Q: The target is the response regulator receiver protein from Desulfovibrionaceae: MRILVVEDSNTSRMYLQEILKDVTGKETHIGCAASGEEALEKFEERRLAGKGYNLIFMDIILPGIDGLQTLEKIRDIEQKNQTPEDLKSKAIITTALDDATKASRAFFQCEAISYITKPITVEKIQAELNKFGLI

The starting nanobody, numbered sequentially along its chain, is: EVQLVESGGGLVQAGGSLRLFCAASGFGVRDFTMAWLRQAPGKRREWVALITPDGTIDYAKSVKDRFTISRDNAKNTVSLQMNSLKPEDTAIYFCAKLRLVPGMPERSWGQGTQVTVSS

The two are predicted to dock like this:
Amino acid sequence: MRILVVEDSNTSRMYLQEILKDVTGKETHIGCAASGEEALEKFEERRLAGKGYNLIFMDIILPGIDGLQTLEKIRDIEQKNQTPEDLKSKAIITTALDDATKASRAFFQCEAISYITKPITVEKIQAELNKFGLI
Amino acid sequence: EVQLVESGGGLVQAGGSLRLFCAASGFGVRDFTMAWLRQAPGKRREWVALITPDGTIDYAKSVKDRFTISRDNAKNTVSLQMNSLKPEDTAIYFCAKLRLVPGMPERSWGQGTQVTVSS
């Protein structure tokens, strides 16, 4: 499994990374990005190497381009390269606020499969990964 | 049983207007985020407009100021007024609902209605 974590807070990013290591095991590659721009760079780099990310945790609030803009660009990359539907990255939104407009846009605009409200916990991550058969 | 039925599509010349309707049954449109999506041949389904239960509205950049989403709670319908239509607006248009539950969002959409904009 290859996971991209996009979160500008170093503490939050490291915590989510540790949870994911514990829950998904040693074979999982976890990439991290502190901005939407960095996320796009890492997404494309891994895609070109034939080792693209299958799962993305995307914070809505990021410096520069926000998480929704970032995911929309990721979807554009996948469409441009004719990524098969079953190989498209799965996107889970993380958010501090229950902003219904932004959360709704994540599902309609960016094809997110779910969202998790902060604070992130092991229980929330386990529940999401189990629900989608990822663990 | 939840159903969403789109209507009002058709052929229209560039610069023209159309109004789409979405009739909902099995749930109340005022209780959900309602949206219009569209899918052109060979492209992914894209979001066009949404309206939240509290009445907040948002539009995709490509249609802002040309399209207007509205909701009629008494008739249990959602509509999309499309003005200044362009050939790029040619697509199947879908009405959608979203139940926004953390960890378990539920989405449904109808069969769609074809809009064709000729140049």

A: All structures and binding outcomes here are computed predictions, not measurements.

Q: What does T52->R in the binder's CDR2 do?

A: It is predicted to leave binding about the same. T52 only grazes target A100 and T101, while the longer arginine rests against both, but the added contact brings no evident benefit. The starting design remains the running best.

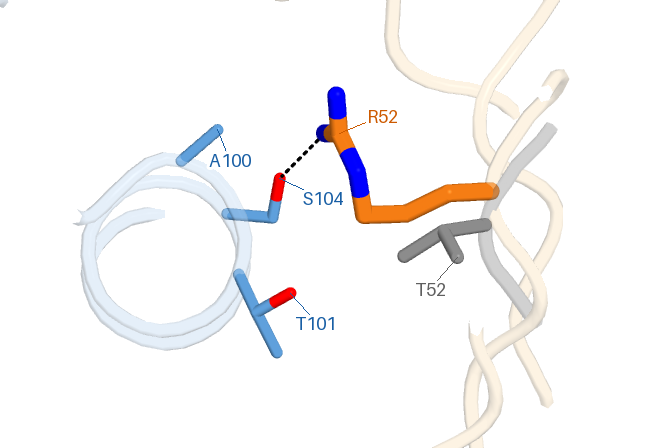
T52->R near target A100, T101 and S104, with the old side chain gray, the new one orange and target residues blue. Only one of the repeated predictions is pictured each time, with dashes for its possible hydrogen bonds; the text counts only contacts that most of the models share.

Q: And L100->F, in CDR3?

A: It is expected to hurt badly. Binder L100 sits against a nonpolar patch formed by target A100, A103, F107 and Y115. Phenylalanine cannot be placed reliably, so the idea that its rigid ring is too bulky there is only an inference.

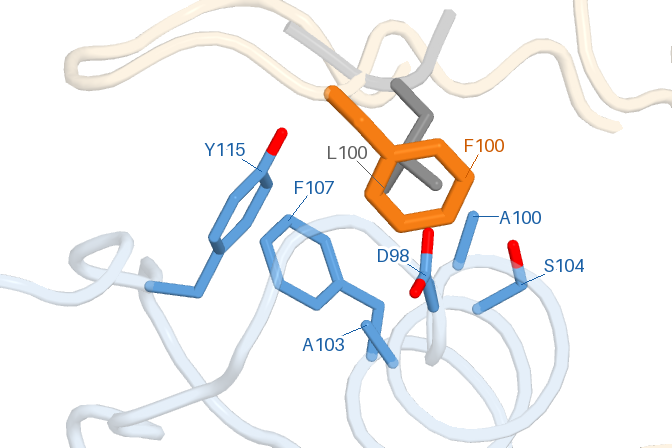
L100->F beside target A100, A103, F107 and Y115.

Q: How does R107->I, further along CDR3, fare?

A: The calculation favors it, and it joins the running best. Arginine lies against target F107 and hydrogen bonds to the target backbone at F107 and A112. Isoleucine gives up those bonds but contacts both F107 and F108, suggesting that this aromatic surface prefers a nonpolar partner.

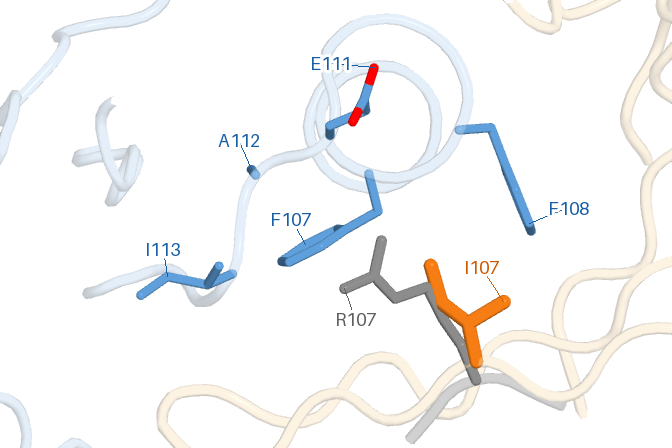
R107->I with target F107, F108 and A112.

Q: What about G103->R in the same loop?

A: It is predicted to impair binding, so glycine stays. The backbone hydrogen bond to target K131 survives, but the one to the backbone of target Y115 disappears. Glycine can adopt backbone angles that other residues find costly, which may be what permits that pairing.

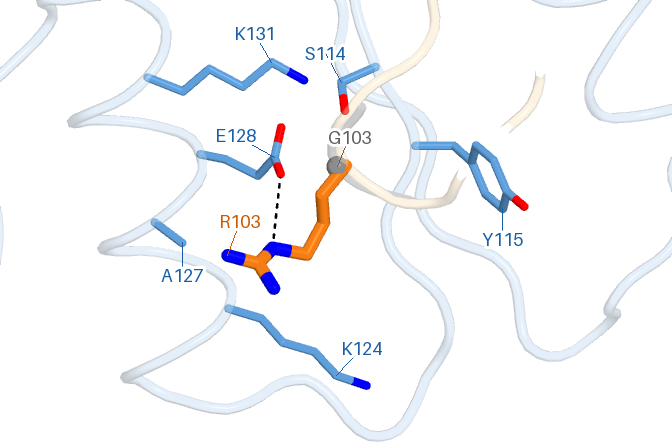
G103->R near target S114, Y115, E128 and K131.

Q: What happens with L100->D in CDR3?

A: It is strongly disfavored by the calculation. Of leucine's contacts with target A100, A103, F107 and Y115, aspartate keeps only a faint touch on Y115. Binder L50 and T56 gain contact with target T101, but binder T33 loses its hydrogen bond to target S104, and binder P102 and G103 lose their hold on target Y115. A charge on this nonpolar patch seems to unsettle the surrounding interface.

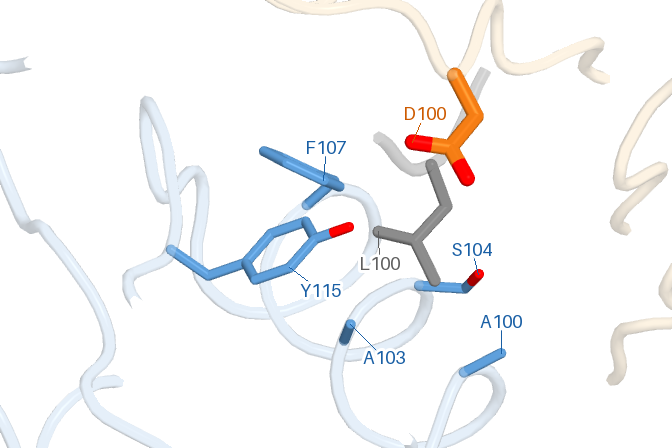
L100->D against target A100, A103, F107 and Y115.

Q: And M104->G, also in CDR3?

A: This replacement is predicted to impair binding severely. Methionine merely brushes target S114 and K131, and glycine's contacts are similarly light. Nearby, binder G103 gains a hydrogen bond to target S114 but loses its pairing with target Y115, while binder P102 and I107 lose contact with target Y115 and F107, respectively. Consecutive glycines may leave the loop too flexible.

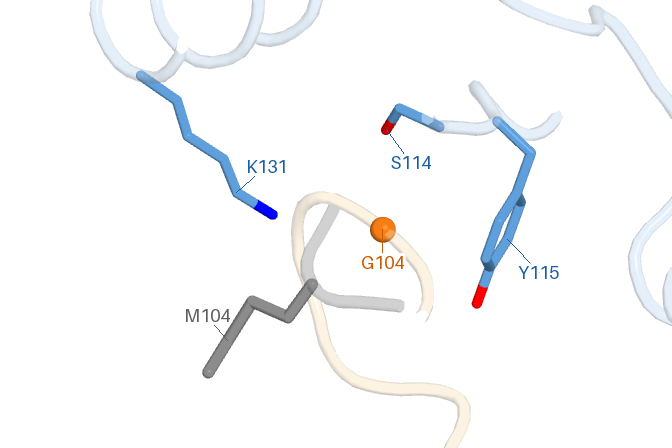
M104->G alongside target S114, Y115 and K131.

Q: What does M104->D do at that position?

A: It is expected to help, and is carried forward. In place of methionine's glancing contacts, aspartate forms a salt bridge with target K131. The likely advantage is a complementary charge without glycine's extra backbone freedom.

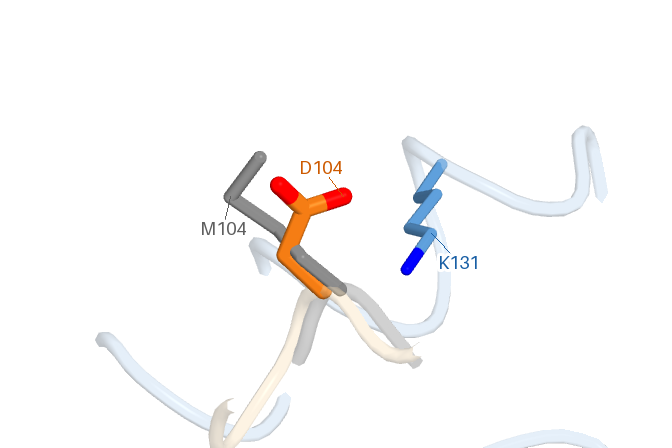
M104->D with target K131.

Q: How about T33->V in CDR1?

A: It is predicted to improve binding and enters the running best. Threonine contacts and hydrogen bonds to target S104, whereas valine only skims target S104 and F108. These contacts do not explain the gain, though exchanging a hydroxyl for a methyl may suit the nonpolar surroundings of F108.

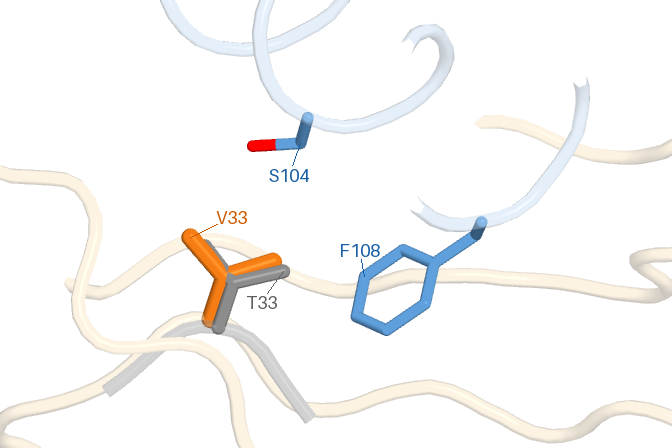
T33->V near target S104 and F108.

Q: What comes of the trial with T52->I + P105->S, in CDR2 and CDR3?

A: The pair is favored by the calculation, and both are kept. T52 grazes target T101, and isoleucine extends that light contact to target A100 and S104. Serine retains proline's contact with target F107 but not with S114, and binder I107 gains contact with target F108. Neither replacement appears alone, so neither can take the credit.

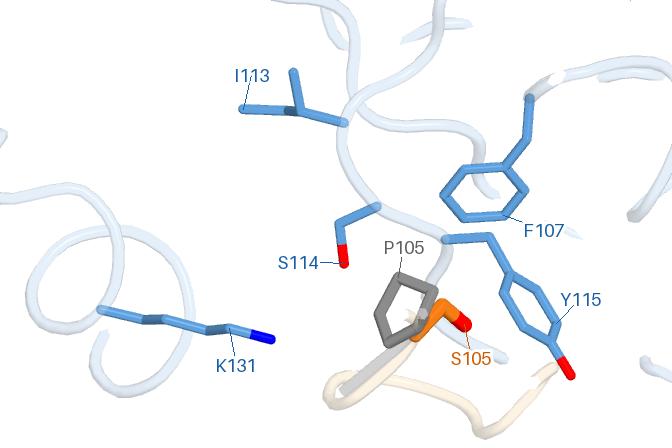
P105->S beside target F107, S114 and Y115.

Q: Back in CDR1, what about V33->W?

A: It is expected to hurt a great deal. Where valine lightly touches target S104 and F108, tryptophan presses on A100 and S104. Binder L100 also gains contact with target S104, while binder D58 loses contact with target T101. The large ring may crowd a site that accommodates threonine or valine.

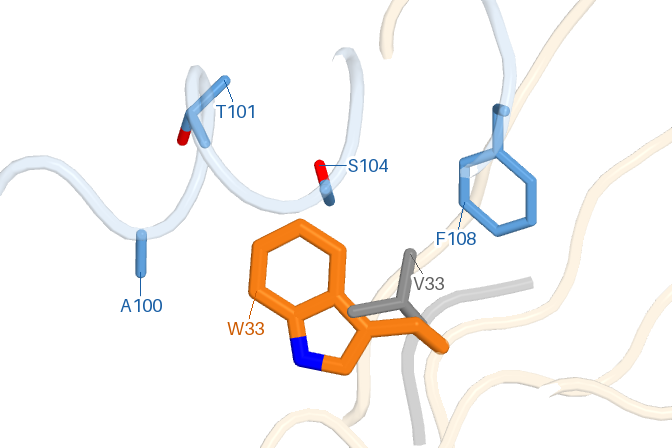
V33->W among target A100, T101, S104 and F108.

Q: What is the effect of D58->G in CDR2?

A: The calculation disfavors it. Aspartate rests on target T101 and forms a salt bridge with target R105, while glycine makes no lasting contact. Losing those interactions probably accounts for the decline, and D58 stays.

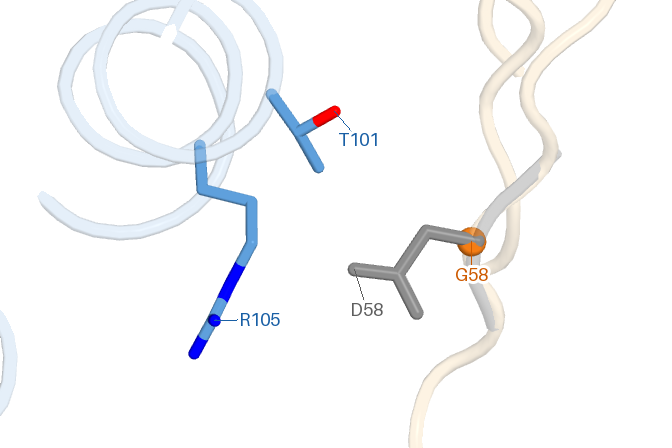
D58->G with target T101 and R105.

Q: And P102->I in CDR3?

A: It is predicted to impair binding. Both residues lie against target Y115 and T117, so the contacts offer no explanation. Proline's ring restricts the backbone and may help hold the loop in shape.

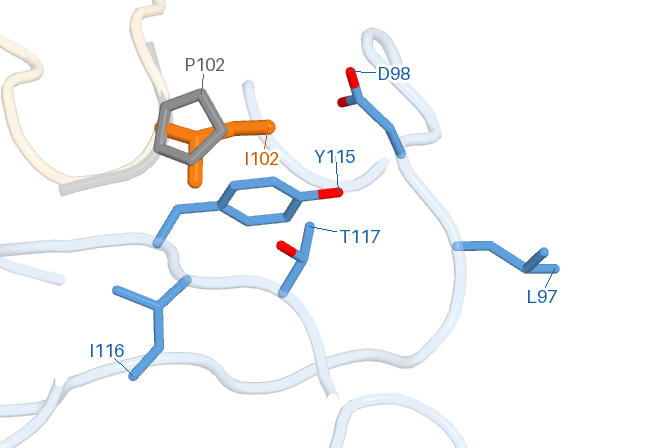
P102->I next to target Y115, I116 and T117.

Q: How does L100->I in that loop compare?

A: It is expected to hurt, so leucine remains. Isoleucine keeps the contacts with target A103 and F107 but misses A100 and Y115, and the salt bridge between binder D58 and target R105 is lost. These side chains have the same size and similar chemistry, so isoleucine's branching closer to the backbone is the likely problem.

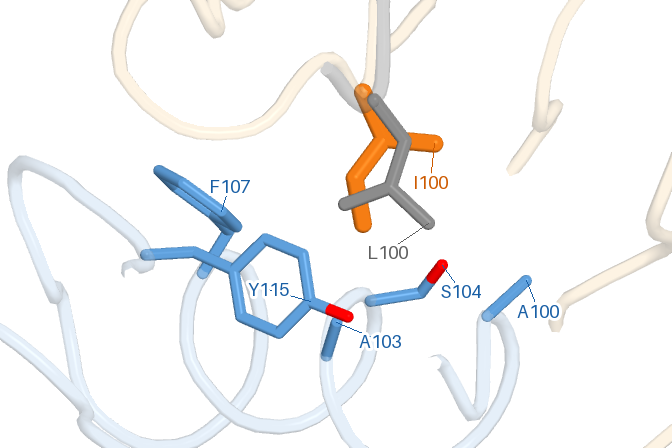
L100->I beside target A100, A103, F107 and Y115.

Q: What does S105->V in CDR3 do?

A: It is disfavored by the calculation. Valine contacts target F107 as serine does, but binder G103 loses its backbone pairing with target Y115, and binder D104 its salt bridge to target K131. The hydrogen bond from binder framework G42 to target Q79 also goes. Valine's branched side chain may push the loop toward a shape that neither serine nor proline imposes.

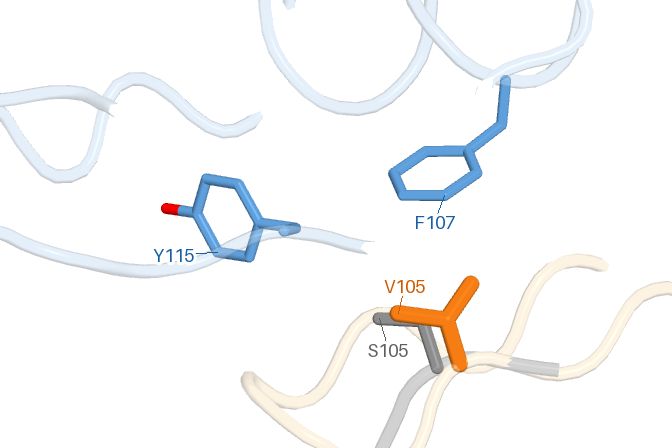
S105->V near target F107 and Y115.

Q: And I107->K, also in CDR3?

A: It is predicted to impair binding. Lysine keeps isoleucine's contact with target F107 and hydrogen bonds to that residue's backbone, but gives up target F108. Binder V33 settles against target S104, while binder G42 loses its bond to target Q79. As with arginine here, a polar bond seems a poor substitute for nonpolar contact.

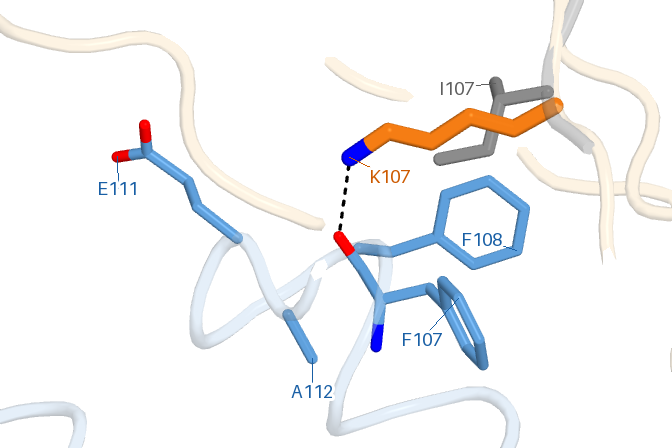
I107->K with target F107, F108, E111 and A112.

Q: Which design comes out best overall?

A: The one carrying T33->V + T52->I + M104->D + P105->S + R107->I. It is predicted to bind far better than the start, and its interface is modelled with confidence.

Its sequence is: EVQLVESGGGLVQAGGSLRLFCAASGFGVRDFVMAWLRQAPGKRREWVALIIPDGTIDYAKSVKDRFTISRDNAKNTVSLQMNSLKPEDTAIYFCAKLRLVPGDSEISWGQGTQVTVSS

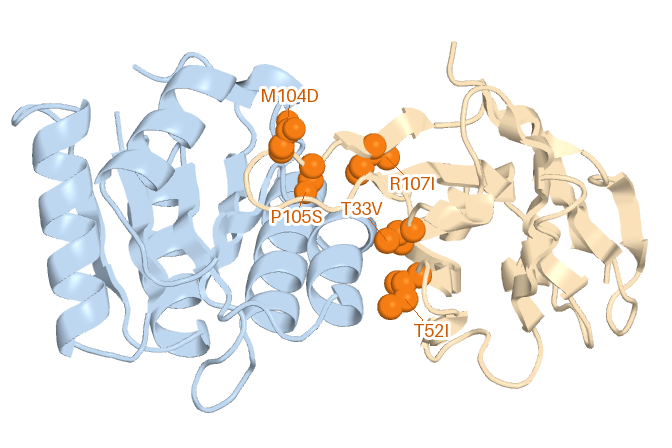
The whole final complex, with the target pale blue, the binder pale orange and side chains that differ from the start as orange spheres.

Q: What does this target want from a binder?

A: The predictions favor nonpolar cover over target F107 and F108, supplied by binder A35, L37, W47, A96, L98 and I107. Of these, only 107 is varied, and there isoleucine is preferred to arginine or lysine. On the adjoining patch, binder position 100 does best with leucine.

Around that core, the favored design matches charges: binder D58 with target R105, and binder D104 with target K131. Binder framework R44, which is never varied, pairs with target E72, D76 and E111. In CDR3, the predictions favor P102 and G103 lying along target Y115, and serine over valine at binder position 105. Binder position 33 suits a compact valine, while I52 is supported only in combination with S105.

The predictions argue against large rings at binder positions 33 and 100, charge at 100 or 107, arginine at 103, glycine at 58 or 104, and branching next to the backbone at 100, 102 or 105.